Engineer: How does a binder grip a surface where greasy helical side chains lie among charges that prefer water? The target is a PIN domain nuclease from a Candidatus Bathyarchaeota archaeon, and the binder is a nanobody, numbered sequentially along its chain.

Target: MASKYLLDASALYPLILRFRERIFTASRRLAILDLTFYEVGNILWKQYTRGKIARLKEAAEAFEEILNSLEKLKAEDFTGILKTAASENLTFYDAAYIHTARKQQLTLVSADREILKKYPKAIPPEKVKI

Starting nanobody: QVQLQESGGGLVQAGGSLRLSCAAAGRTSSLLMMGWFRQAPGKEREFVGTMVLFIGKTYYADSVKGRFIISRDNAKNTVYLQMNSLKPEDTAVYYCAATKDLKKPDDEWDYWGQGTQVTVSS

Predicted starting complex, target first:
């Protein structure tokens, strides 16, 4: 019984740094949301506009290859996500990850300290085993 | 720690070819990009090309596209720069560089070689 991980946007780059090319052989155990695509893109865009990325095409194509290799899940339970956000004092986006992880029995991976505090079943990227 | 060692520089006539090598030693599995920069006398160091190692894609400055080819030998942790159709303007010290981070600015890459001189005579 192989557990699958759900990655939020904060977990992706730490896992790339940790696993490098091995992330592609483990991609069947790693999932993201459709939302994750937009979150990662916005992070890279902001870093680029602040002069933090000199090689935008290189970075963008590397992240695209990784994003395309991962399983993409839909966060389809709008009302359930809103209830989770309200009851646990989360943003809608954080609630989408937590709600989806619970519903699909996935282990949420996050580098966000607030998520790790509020959702103790989440693990940081350094504890992922592949 | 990673150490980079360039080789293959020299004197060549315009229109000729040279192949530079960059051997990486140490904890090379931590590297995400390896690439080439050059510095001509009295000029700023400039980007030549790079390979993003874990996807195998290469990228080039416009001034060298179609003439320079980056390749690697996976077994030897070595990256090559094949320089064809050389011009006097290609005369420079060529540096191999590597980084552990896809997002670092050019001047902040983690590891640099000592450089190898390429001189293209007319």
């Amino acid at each position: 019984m192989a557990s699958k991980y759900l990655l939020d946007a904060s977990a992706l780059y730490p896992l790339i740094l940790r696993f490098r090319e091995r992330i592609f052989t483990a991609s069947r155990r790693l999932a993201i949301l459709d939302l994750t695509f937009y979150e990662v893109g916005n992070i890279l865009w902001k870093q680029y506009t602040r002069g933090k990325i000199a090689r935008l095409k290189e970075a963008a194509e590397a992240f695209e290859e990784i994003l395309n290799s991962l399983e993409k899940l839909k966060a389809e339970d709008f009302t359930g996500i809103l209830k989770t956000a309200a009851s646990e004092n989360l943003t809608f986006y954080d609630a989408a990850y937590i709600h989806t992880a619970r519903k699909q029995q996935l282990t949420l991976v996050s580098a966000d300290r607030e998520i790790l505090k509020k959702y103790p079943k989440a693990i940081p990227p350094e504890k992922v085993k592949i | 720690q990673v150490q980079l060692q360039e080789s293959g520089g020299g004197l060549v006539q315009a229109g000729g070819s040279l192949r530079l090598s960059c051997a990486a030693a140490g904890r090379t599995s931590s590297l995400l990009m390896m690439g080439w920069f050059r510095q001509a006398p009295g000029k700023e160091r400039e980007f030549v090309g790079t390979m993003v190692l874990f996807i195998g894609k290469t990228y080039y400055a416009d001034s060298v596209k179609g003439r320079f080819i980056i390749s690697r030998d996976n077994a030897k942790n070595t990256v090559y720069l094949q320089m064809n159709s050389l011009k006097p303007e290609d005369t420079a010290v060529y540096y191999c560089a590597a980084t552990k981070d896809l997002k670092k600015p050019d001047d902040e890459w983690d590891y640099w070689g000592q450089g190898t001189q390429v001189t293209v005579s007319s």

Analyst: Every structure and binding outcome here is computed, and none is measured.

Engineer: Binder L102 in CDR3 rests against target Y13 and F63, and its backbone hydrogen-bonds to Y13. Does L to I at position 102 strengthen binding?

Analyst: No, predicted binding weakens, so the start remains the working design. No reliable pose emerges, though branching nearer the backbone may fit poorly.

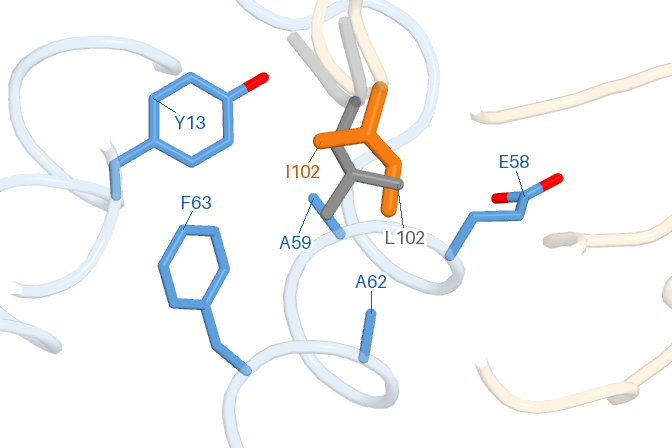
L to I at binder position 102 near target Y13 and F63, with the old side chain gray, the new one orange and target residues blue. Each close-up shows one of several predicted models, with close polar atoms joined by dashes; a bond that most other predictions lack is treated as absent in the text.

Engineer: Binder L32 in CDR1 touches target R20. Would skipping L to F at position 32 mean missing a better binder?

Analyst: No, drop it; predicted binding falls sharply. The placement is uncertain, so crowding by the ring is only a guess.

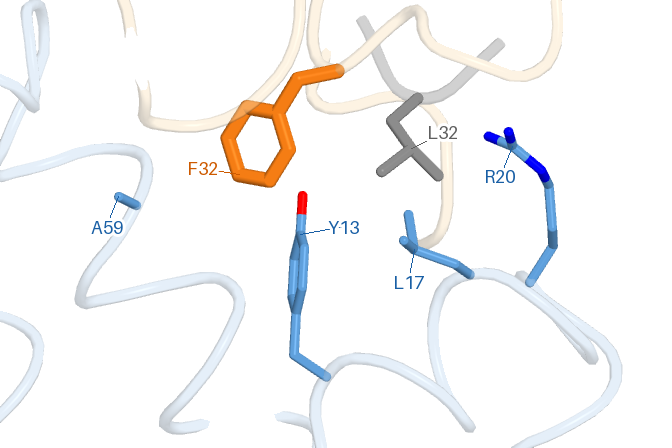
L to F at binder position 32, near target Y13, L17 and R20.

Engineer: Binder Y59 in CDR2 contacts target K57, E58 and E61, hydrogen-bonding to E61. Binder K103 touches target Y13, Q47 and I53, hydrogen-bonding to Q47. Do Y to W at position 59 and K to F at position 103 damage the interface?

Analyst: No, predicted binding benefits, and this candidate becomes the working design. W59 keeps the E61 bond and reaches target A62. F103 lies against target E58, A59 and A62 and bonds backbone to backbone with target A54. Both rings plausibly bury more helix surface, but the credit can't be divided.

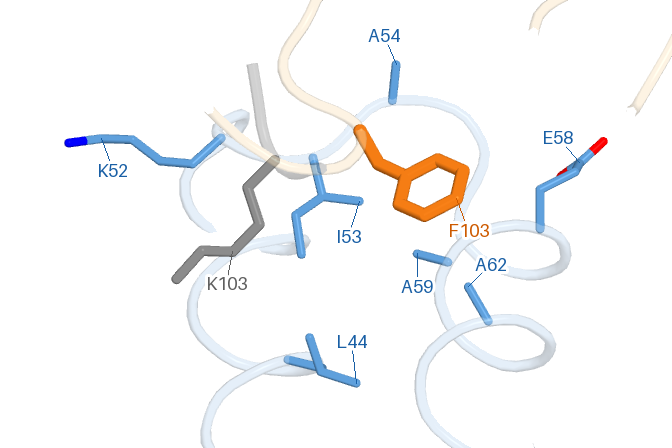
K to F at binder position 103, near target A54, E58, A59 and A62.

Engineer: Binder M34 in CDR1 makes no lasting target contact. Should we expect improvement from M to A at position 34?

Analyst: Yes, improvement is expected, and the swap joins the working design. Alanine makes no steady contact either, but binder F103 now reaches target F63. Perhaps the smaller residue lets CDR3 settle differently.

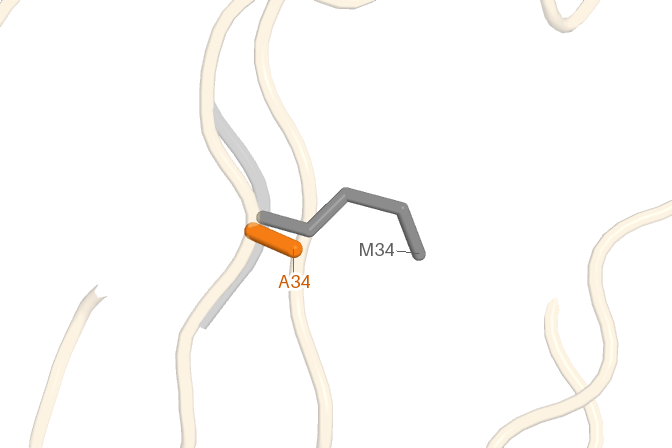
M to A at binder position 34, with no target residue close enough to draw.

Engineer: Binder K100 grazes target L17, while F103 sits against target E58, A59, A62 and F63. Do K to F at position 100 and F to Y at position 103 hold the target more firmly?

Analyst: No, less firmly in the prediction, so neither stays. Both positions keep their contacts, while binder W59 loses target A62. This pair alone can't show which swap is responsible.

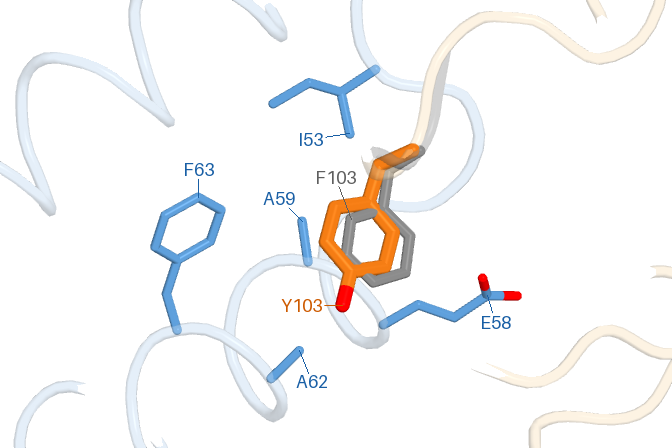
F to Y at binder position 103, near target A59, A62 and F63.

Engineer: The binder's K57 in CDR2 leans on target E61. Does K to G at position 57 bring stronger binding?

Analyst: No, modelled binding weakens greatly. Glycine has no steady contact, and binder F103 loses its bond to target A54. Removing a positive side chain beside an acidic patch probably hurts, as may the added flexibility.

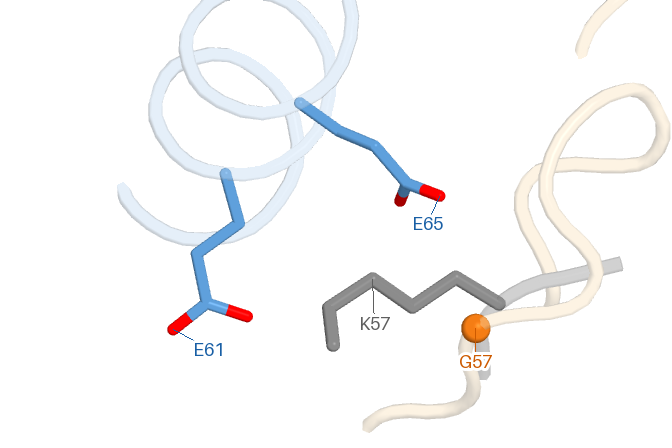
K to G at binder position 57, near target E61 and E65.

Engineer: I'm tempted to drop F to Y at position 103 alone, where the binder's ring meets target A59, A62 and F63. Would I miss anything?

Analyst: No, predicted binding declines. Tyrosine keeps those contacts, but binder W59 loses its bond to target E61. The hydroxyl may be costly to bury among nonpolar groups, which could also explain the earlier pair's decline.

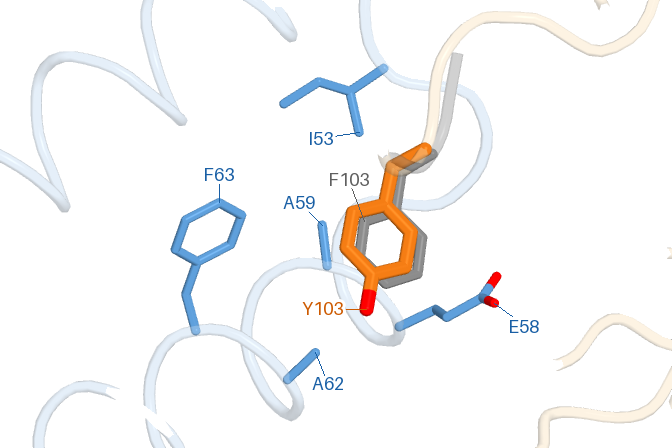
F to Y at binder position 103, near target I53, A59, A62 and F63.

Engineer: Does F to L at position 103, against that same target helix, damage the interface?

Analyst: Yes, predicted binding suffers badly, and no dependable pose remains. Greasiness alone seems insufficient; the site may need a broad, flat ring.

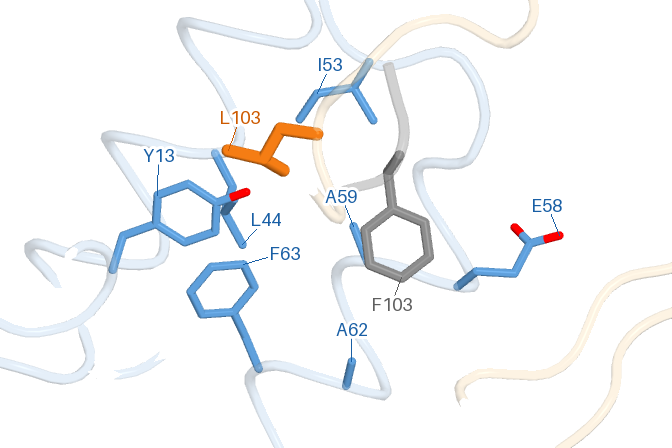
F to L at binder position 103, near target Y13, A59, A62 and F63.

Engineer: Binder W59 covers target E58, E61 and A62 and hydrogen-bonds to E61. Should W to D at position 59 improve things?

Analyst: No, expect a decline. Aspartate forms a salt bridge with the target's K57 but sits near the like charge of target E58. Repulsion and lost ring surface probably outweigh the bridge.

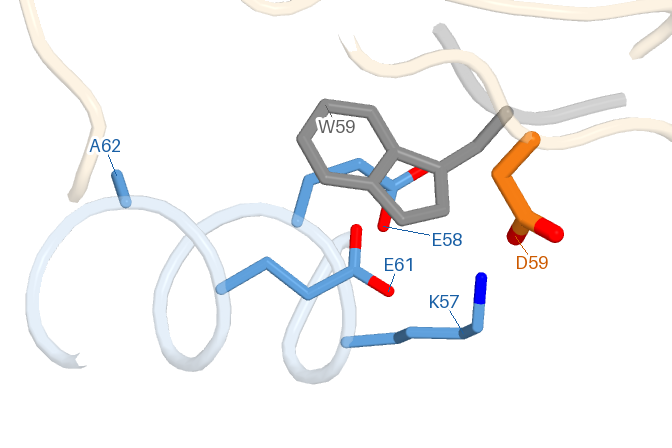
W to D at binder position 59, near target K57, E58 and E61.

Engineer: Binder F54 in CDR2 nestles among target I16, R20, E21, F24 and I66. Does F to I at position 54 give a firmer hold?

Analyst: No, the predicted hold is far weaker. Without a trustworthy pose, I can only suspect that isoleucine fills this pocket poorly.

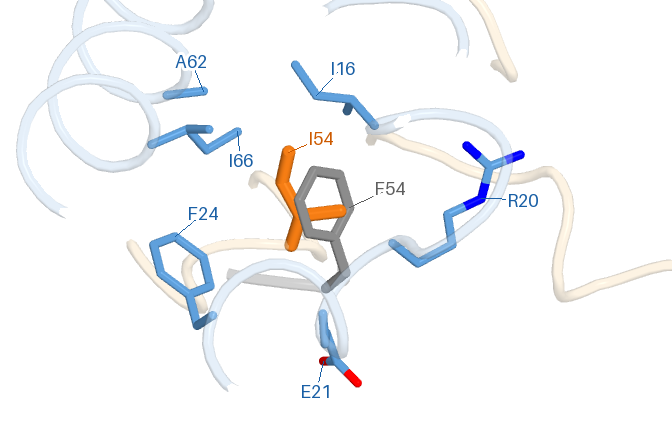
F to I at binder position 54, near target I16, F24 and I66.

Engineer: Binder P105 in CDR3 rests on target K52. Does P to G at position 105 strengthen binding?

Analyst: No, computed binding drops steeply. Glycine only brushes target A54, and binder F103 loses its backbone bond there. Proline's rigidity probably helps shape the loop.

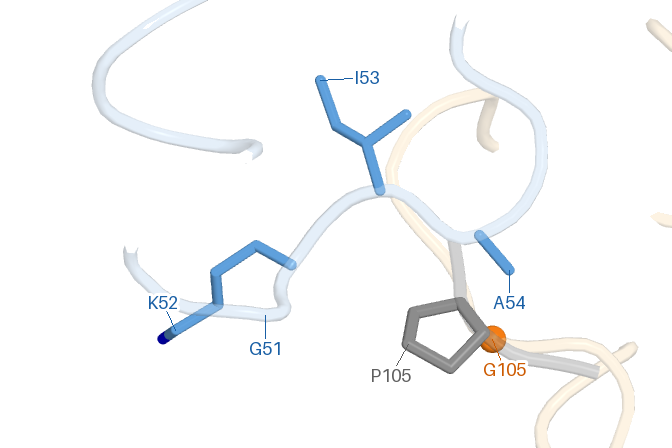
P to G at binder position 105, near target K52 and A54.

Engineer: Binder L31 skims target R20, and W59 hydrogen-bonds to target E61. Would skipping L to P at position 31 with W to F at position 59 cost us a better binder?

Analyst: No, predicted binding is about the same, and the working design stands. P31 still skims R20, and F59 contacts target K57, E58 and E61 without the hydrogen bond. Ring packing may matter more than that bond, though the paired swap clouds this.

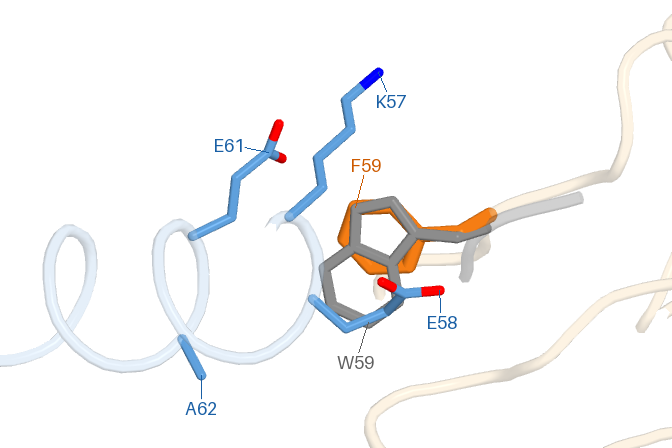
W to F at binder position 59, near target K57, E58 and E61.

Engineer: Binder K104 lightly touches target K52 and A54, and P105 rests on K52. Do K to R at position 104 and P to G at position 105 harm the interface?

Analyst: Yes, predicted binding suffers, though less than with glycine alone. R104 gains a backbone bond to target K52, which may partly offset the looser loop.

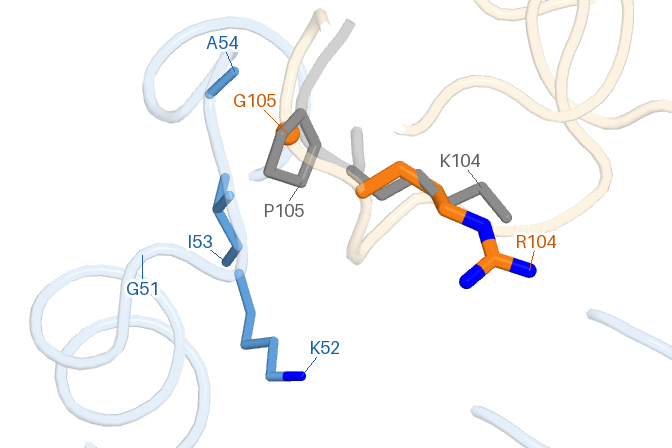
K to R at binder position 104 and P to G at 105, near target K52 and A54.

Engineer: Binder F54 occupies the pocket lined by target I16, F24 and I66. Should F to L at position 54 help?

Analyst: No, expect a large decline. Leucine keeps the other pocket contacts but misses I16, suggesting it is too small.

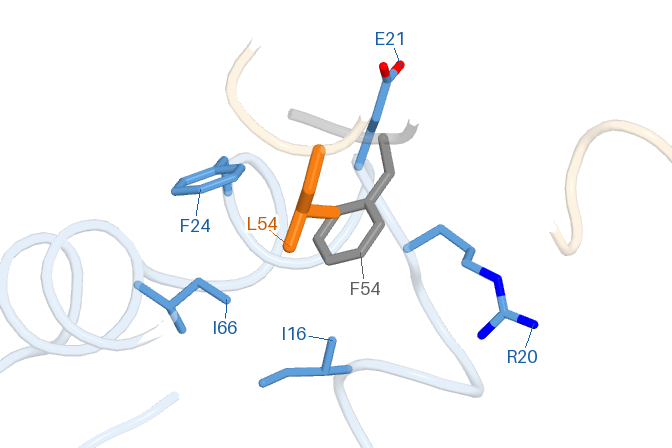
F to L at binder position 54, near target I16, F24 and I66.

Engineer: Binder K104 makes only glancing contact with target K52 and A54. Does K to L at position 104 leave the target more firmly bound?

Analyst: Yes, more firmly in the prediction, so it enters the working design. The contacts are unchanged and don't explain the gain. Removing a positive charge near target K52 might help.

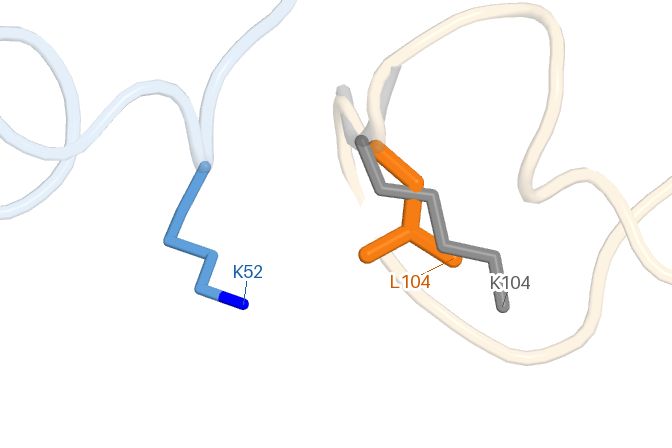
K to L at binder position 104, near target K52.

Engineer: Does F to W at position 54, where the binder meets target I16, F24 and I66, bring stronger binding?

Analyst: No, predicted binding weakens greatly. Tryptophan touches the same residues, but neighbouring binder I55 loses target I66. With smaller residues also faring badly, the pocket seems sized for phenylalanine.

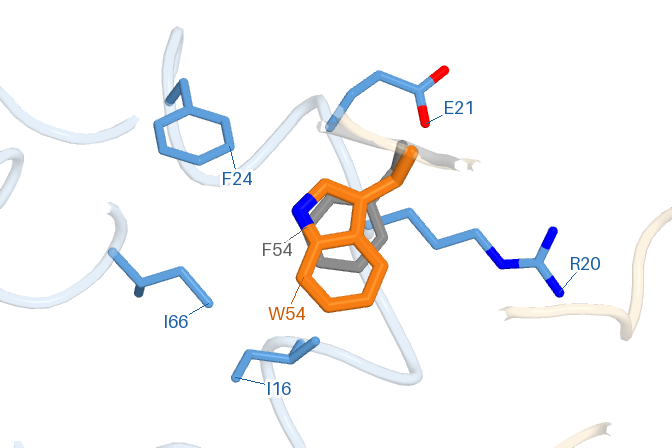
F to W at binder position 54, near target I16, F24 and I66.

Engineer: The binder's K57 still touches target E61. Would dropping K to H at position 57 mean missing an improvement?

Analyst: No, drop it; predicted binding declines. Histidine contacts target E61 and A62, but binder W59 loses A62 and its E61 bond. Like glycine, largely neutral histidine probably complements this acidic patch less well than lysine.

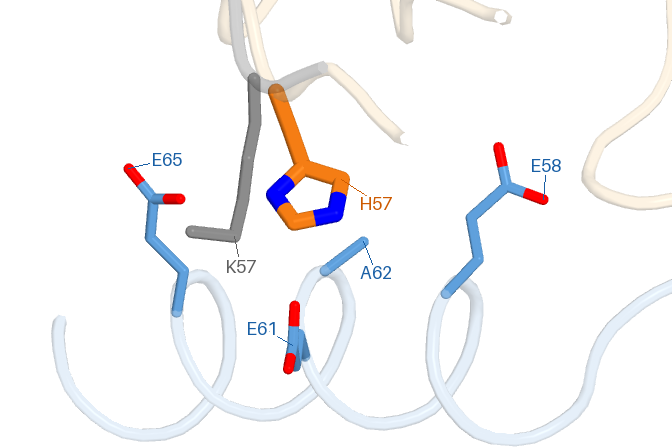
K to H at binder position 57, near target E61, A62 and E65.

Engineer: Which design comes out best, and what does this target want?

Analyst: The best carries M to A at position 34, Y to W at position 59, K to F at position 103 and K to L at position 104. It is predicted to bind far better than the start, with a confidently modelled interface.

Final nanobody: QVQLQESGGGLVQAGGSLRLSCAAAGRTSSLLMAGWFRQAPGKEREFVGTMVLFIGKTWYADSVKGRFIISRDNAKNTVYLQMNSLKPEDTAVYYCAATKDLFLPDDEWDYWGQGTQVTVSS

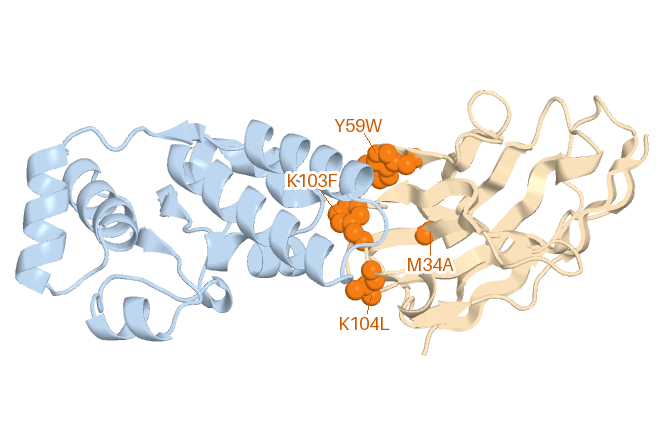
The whole final complex, with the target pale blue, the binder pale orange and side chains that differ from the start as orange spheres.

Analyst: The predictions favor two phenylalanines on the binder: F54 among target I16, F24 and I66, and F103 against target A59, A62 and F63. Beside the acidic stretch around target E58 and E61, they favor an aromatic ring at binder position 59 and lysine at 57. They also favor binder L32 by target R20, L102 by target Y13, a small residue at 34, and leucine then proline at 104 and 105. They argue against resizing either phenylalanine, adding a hydroxyl at 103, placing aspartate at 59, or introducing glycine at 57 or 105.